# Mutating a minibinder against PqqD

The target was coenzyme PQQ synthesis protein D (PqqD) from Actinomycetes.

Target sequence: MSLRISDSIIWQETGDGISLYHTETGDFHSLNETGSKIWELVASEGEREKIITRLAEEFAGDNALVTVHIMRDVDRFLASMVEQGLLEE

Starting binder: SDEVEEFLRKNGFSLEEIFGSSNLSDREQLSIATSKFFKYMKNPGKMSPKDKRLPEILKELIKLLRRIIAAQ

Here is the predicted structure of the unmutated complex.
Amino acid sequence: MSLRISDSIIWQETGDGISLYHTETGDFHSLNETGSKIWELVASEGEREKIITRLAEEFAGDNALVTVHIMRDVDRFLASMVEQGLLEE
Amino acid sequence: SDEVEEFLRKNGFSLEEIFGSSNLSDREQLSIATSKFFKYMKNPGKMSPKDKRLPEILKELIKLLRRIIAAQ
Repeated sequence: MSLRISDSIIWQETGDGISLYHTETGDFHSLNETGSKIWELVASEGEREKIITRLAEEFAGDNALVTVHIMRDVDRFLASMVEQGLLEE
Repeated sequence: SDEVEEFLRKNGFSLEEIFGSSNLSDREQLSIATSKFFKYMKNPGKMSPKDKRLPEILKELIKLLRRIIAAQ
């Protein structure tokens, strides 16, 4: 299942993360350091399961319980971004 | 590129008015246009009527530049 950045989004790297503007709704959004990493992975990878796996490996290491929590949190974050129209699946 | 210059001319602007130079890469132009777009969106109440068209023009310019870069 492939994710991509919506064509309606204009974004810019900031010192604190990424600023987003939705050209259809007029809404502004901000991503912190973690959210910005996810955004950049979507732009380069696009595959939902690969993004979740990579972030879980980076943050959880060998800890199986932390891995499950990270995978769930990233999956929920990605779903939220699709719901808000920032990403498309 | 000639497309970017033509687009700006149709809207009453030159490359130099928007970018400060005519010798920029497409990616440099995209970076500057995006930065200007966010600057104008932060201060909408201070723009003259002429400047108030700039956010829309910059938005379309950014879309054009992304298309050109993607075609490379």

All structures and binding effects described here were computed by a prediction model, not measured in a laboratory.

1. S35T+F37L+M41F came out far behind the starting design in the prediction. On binder helix 3, Phe37 had rested against the target's Ile10 and Tyr21, Met41 against its Tyr21 and Phe28, and Ser35 had grazed its Gln12. The variant could not be placed reliably. Reshaping the hydrophobic face may have spoiled the fit, and the starting design remained the running best.

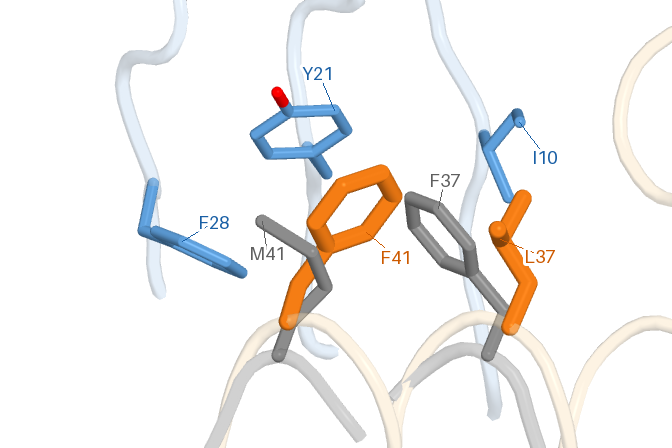
M41F and F37L near target Ile10, Tyr21 and Phe28, with old side chains in gray, new ones in orange and target residues in blue. Each close-up shows one of several predicted models, with close polar atoms joined by dashes; the description keeps to bonds found in a majority of the models.

2. F37R alone sent computed binding sharply down. It removed the binder ring that had covered target Ile10 and Tyr21, and no dependable binding mode emerged. Those strand residues offer a largely nonpolar surface, probably a poor place to bury arginine's charge.

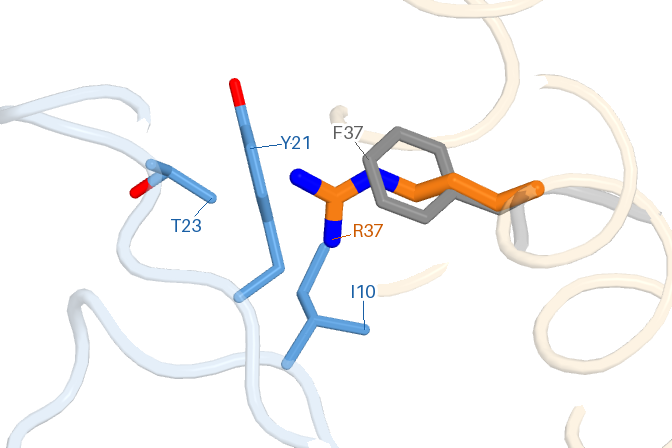
F37R, overlaid on the earlier design's pose, with target Ile10, Tyr21 and Thr23.

3. F38M was predicted to boost binding and became the running best. Phe38, on binder helix 3, had spread across the target's strands, from Ile10, Trp11 and Gln12 to Ser19, Leu20, Tyr21 and Phe28. Methionine kept only Ser19, Tyr21 and Phe28, so a broader footprint was not the explanation. A flexible hydrophobic chain may have settled here more easily than a rigid ring.

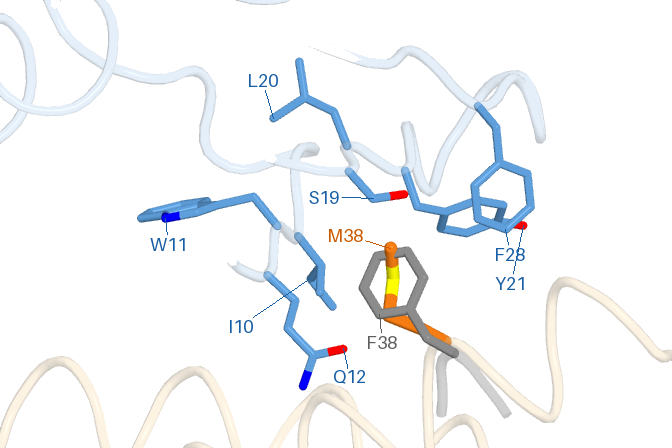
F38M among target Ile10, Trp11, Gln12, Ser19, Leu20, Tyr21 and Phe28.

4. F37Y+M41G+R66W was computed to be strongly unfavorable. The binder docked differently: its Tyr37 reached only target Ile10, and Gly41 lost methionine's hold on target Tyr21 and Phe28. On helix 4, where Arg66 had leaned on target Trp11, the new tryptophan covered the patch originally occupied by binder Phe38. Extensive contact by one residue did not make for a better interface overall.

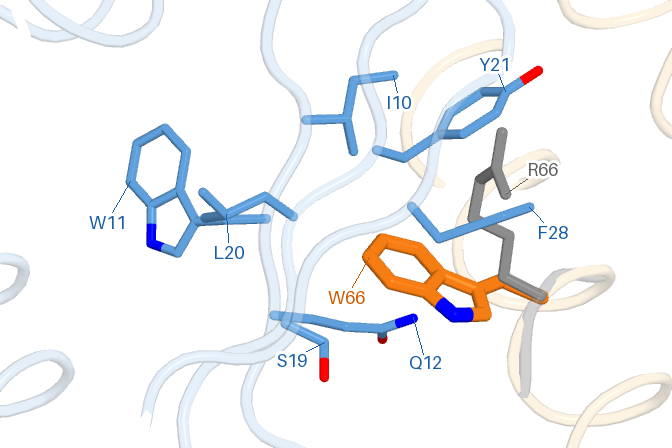
R66W, with the old binder overlaid on the new pose, near target residues including Trp11, Tyr21 and Phe28.

5. With M38Q+M41F+I62L, computed binding fell steeply, leaving no trustworthy complex to inspect. Binder Met38 and Met41 had shared the target's Tyr21 and Phe28, while Ile62 on helix 4 had met its Ile10. A polar amide amid that hydrophobic cluster was a plausible cost, but its effect could not be separated from the other mutations.

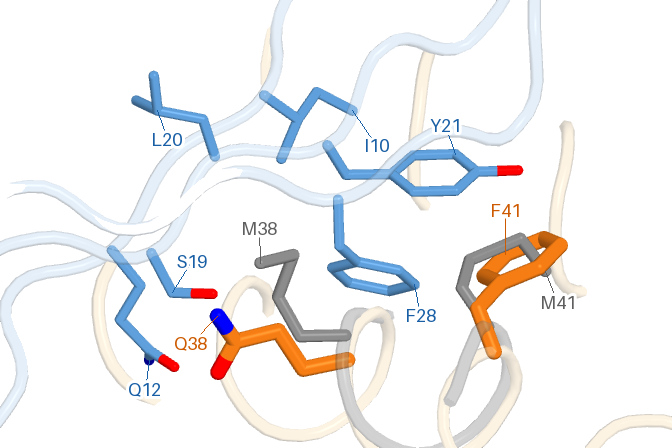
M38Q and M41F, overlaid on the earlier design's pose, near target residues including Ser19, Tyr21 and Phe28.

6. F37Y left predicted binding about level and was not carried forward. Tyrosine preserved the packing against target Ile10 and Tyr21 and also reached Thr23 in a target loop, with no clear benefit. Set beside the arginine of step 2, this suggested that the position tolerates a polar tip as long as the ring remains.

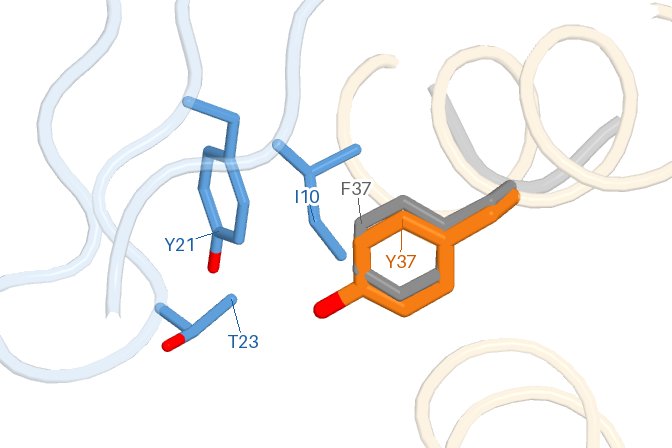
F37Y beside target Ile10, Tyr21 and Thr23.

7. T34R+I62Q+K63L was predicted to diminish binding greatly. Binder Thr34 had sat against target Gln12 and Ile62 against target Ile10, while Lys63 had only brushed the target's Asp7. The variant had no convincing placement. Crowding at position 34, polarity at 62 or the loss of a positive charge near the aspartate could each have contributed.

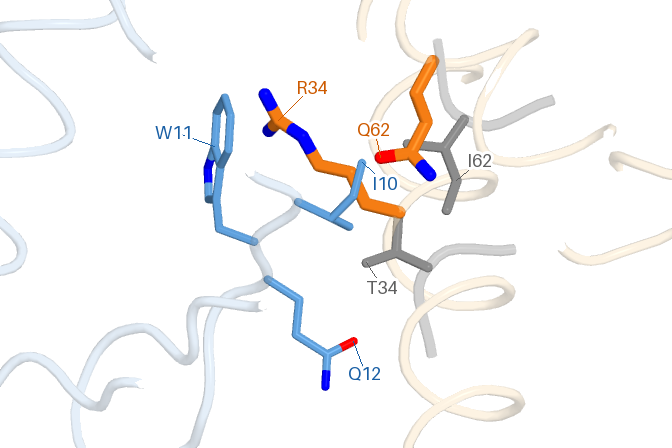
T34R and I62Q with target Ile10, Trp11 and Gln12.

8. S31K+K42R+I62V came out ahead in the prediction, and all three mutations joined F38M in the running best. On binder helix 3, Arg42 kept lysine's contact with target Phe28 and added a hydrogen bond to target Ser19. The smaller Val62 still met target Ile10, whereas position 31 lost its backbone hydrogen bond to target Gln12. Arginine's flat, hydrogen-bonding tip may suit a site with both a ring and a hydroxyl, though K42R was never tested alone.

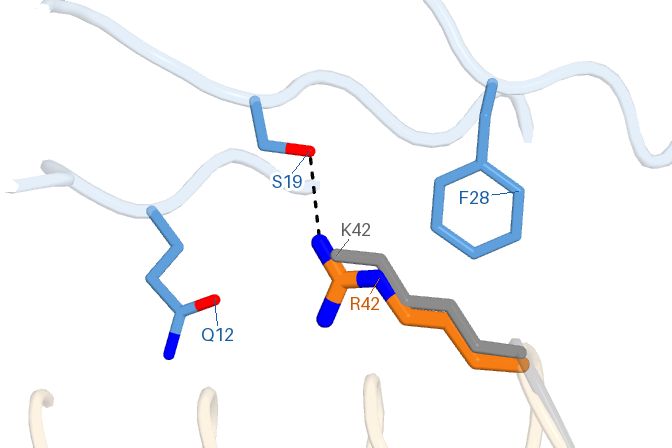
K42R beside target Gln12, Ser19 and Phe28.

9. Computed binding went far down with S35T+M38L+R66S, and the binder's position became uncertain. In the running best, Arg66 had lain against target Trp11 and hydrogen-bonded to its backbone, a reach serine is unlikely to match. Branched leucine might also have fitted target Ser19, Tyr21 and Phe28 less well than Met38. Binder Ser35 had made little contact to lose.

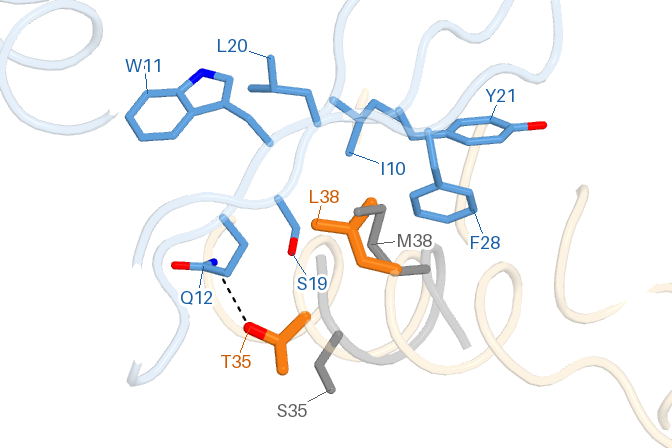
M38L and S35T near target residues including Gln12, Ser19, Tyr21 and Phe28.

10. T34E+M38F+R42K finished far behind the running best in the prediction. It restored the binder's original residues at 38 and 42, removing the arginine that bonded to target Ser19, and put a longer, charged chain where Thr34 had met target Gln12. No reliable complex resulted. Phe38 and Lys42 had docked in the starting design, which cast some suspicion on Glu34 without isolating it.

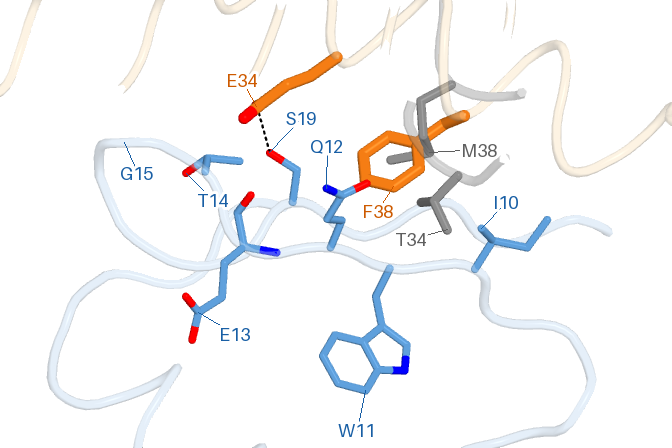
M38F and T34E near the target stretch from Ile10 to Gly15 and target Ser19.

11. Y40M+M47L+P55A was computed to be favorable and was carried forward. These binder positions, in helix 3, a loop and helix 4 respectively, had no lasting contact with the target before or after. Elsewhere, binder Met38 gained target Ile10, Trp11 and Leu20 while letting go of Tyr21. The mutations may have adjusted how the helices sat, and alanine generally suits a helix better than proline, but the contacts did not reveal the cause.

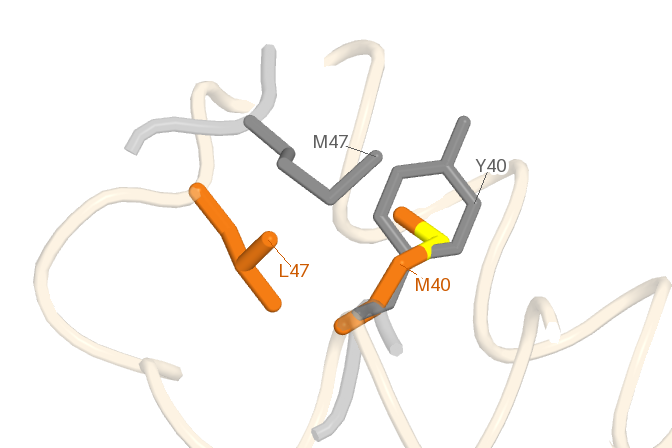
Y40M and M47L, with no target residue close enough to be drawn.

12. T34N+S35F+R66E drove computed binding down heavily, with no credible docking. Glutamate reversed the charge of binder Arg66 and could not donate its hydrogen bond to the backbone of target Trp11. Near target Gln12, asparagine replaced a packed threonine and a bulky ring replaced a small serine, so the trouble could have arisen on either helix.

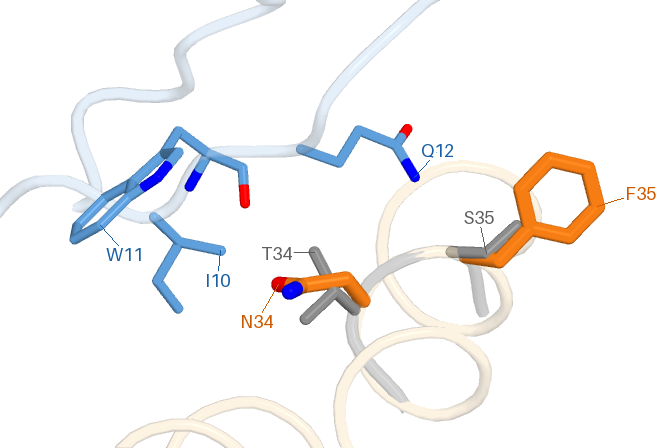
T34N and S35F, overlaid on the earlier design's pose, with target Ile10, Trp11 and Gln12.

13. The prediction put M41R+K63R+R66S far behind. Binder Arg41 still lay against target Tyr21 and Phe28, and Arg63 gained a hydrogen bond to target Thr23. However, Ser66 made no stable contact, and binder Met38 traded target Trp11 for Tyr21. Releasing Trp11, perhaps along with placing a charge on the aromatic patch, seemed to outweigh the new bond.

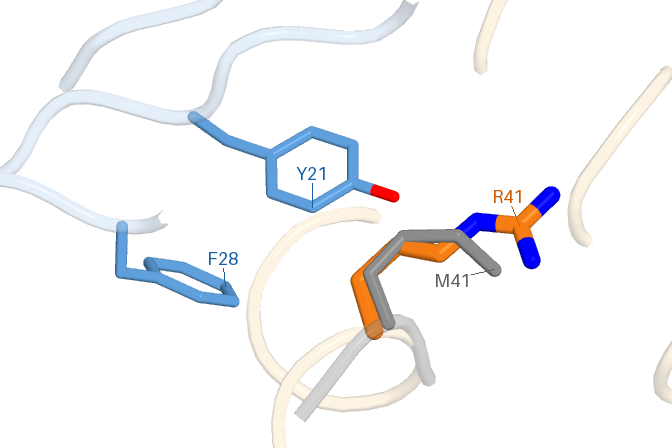
M41R beside target Tyr21 and Phe28.

14. M38G on its own was predicted to diminish binding severely. Binder Met38 had nestled among target Ile10, Trp11, Gln12, Ser19, Leu20 and Phe28, whereas glycine merely skimmed Phe28. A backbone hydrogen bond from binder Lys31 to target Gln12 appeared but did not compensate. Removing the side chain probably hollowed out the center of the interface and may also have loosened the helix.

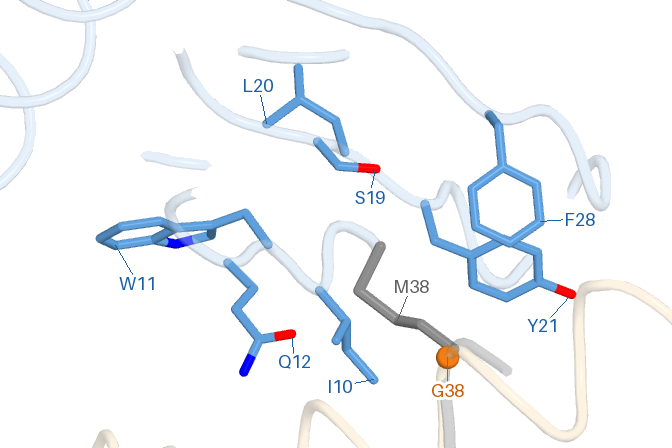
M38G among target Ile10, Trp11, Gln12, Ser19, Leu20, Tyr21 and Phe28.

15. S35L+R42I+K63H was computed to be unfavorable, though less so than the previous step. Binder Ile42 lost the hydrogen bond to target Ser19 and most of the contact with target Phe28. Binder Leu35 and His63 stayed marginal, and Lys31 again gained a backbone bond to target Gln12. The loss of Arg42 was the likeliest explanation, consistent with step 8.

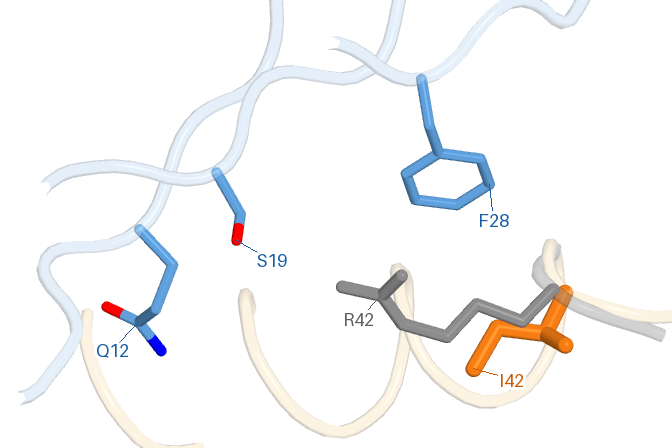
R42I beside target Gln12, Ser19 and Phe28.

16. With T34Y+F37V+R66Y, computed binding dropped a long way, and the model found no clear arrangement for the complex. Valine was probably too short to replace binder Phe37, which by then covered target Ile10, Tyr21 and Thr23. The tyrosines added bulk near target Gln12 and replaced the arginine bonded to target Trp11, so no single mutation could be blamed.

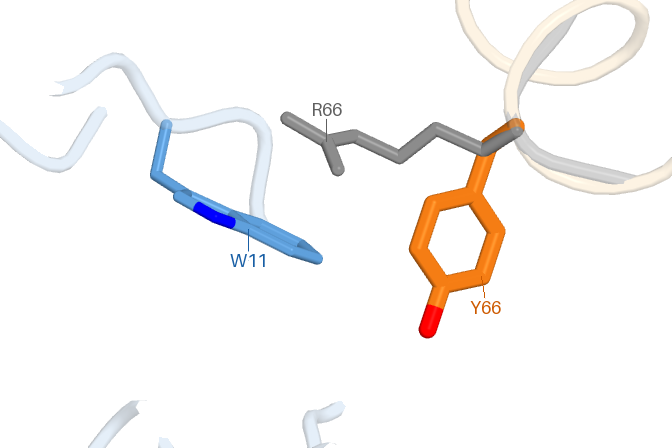
R66Y, overlaid on the earlier design's pose, with target Trp11.

The best design overall came from step 11 and carried S31K+F38M+Y40M+K42R+M47L+P55A+I62V. It came out far ahead of the start in the prediction, with a confidently modelled interface.

Final binder: SDEVEEFLRKNGFSLEEIFGSSNLSDREQLKIATSKFMKMMRNPGKLSPKDKRLAEILKELVKLLRRIIAAQ

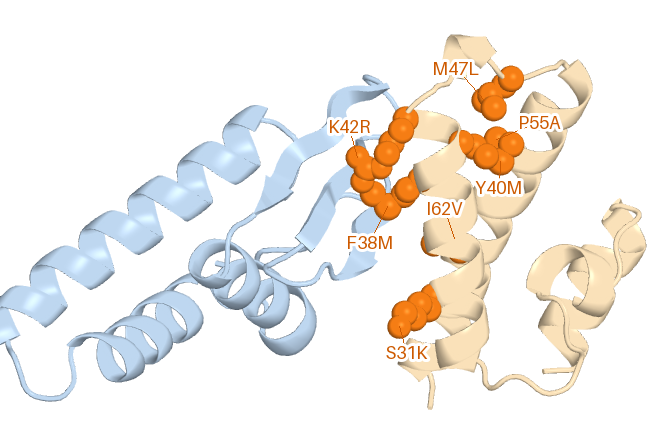
The whole final complex, with the target in pale blue, the binder in pale orange and side chains that differ from the start as orange spheres.

Against PqqD, the predictions favored a hydrophobic helix face laid across the target's strands. At its center, binder position 38 did better with methionine than with phenylalanine, and far better than with glycine. Position 37 suited an aromatic ring, phenylalanine or tyrosine, over target Ile10 and Tyr21. Binder Met41 covered target Tyr21 and Phe28, while valine or isoleucine at 62 met target Ile10.

Around that core, the favored design used long hydrogen-bond donors that also pack: Arg42 against target Ser19 and Phe28, and Arg66 against target Trp11. It kept a compact Thr34 beside target Gln12, and Lys59, which was never varied, against target Ile10 and Thr23. Positions away from the interface mattered too, as the combined changes at 40, 47 and 55 showed.

The clearest things to avoid, according to the predictions, were arginine at 37 and glycine at 38. Every variant that replaced Thr34, Met41 or Arg66 also fell far behind, although always alongside other mutations, so the case for keeping each of them is less direct.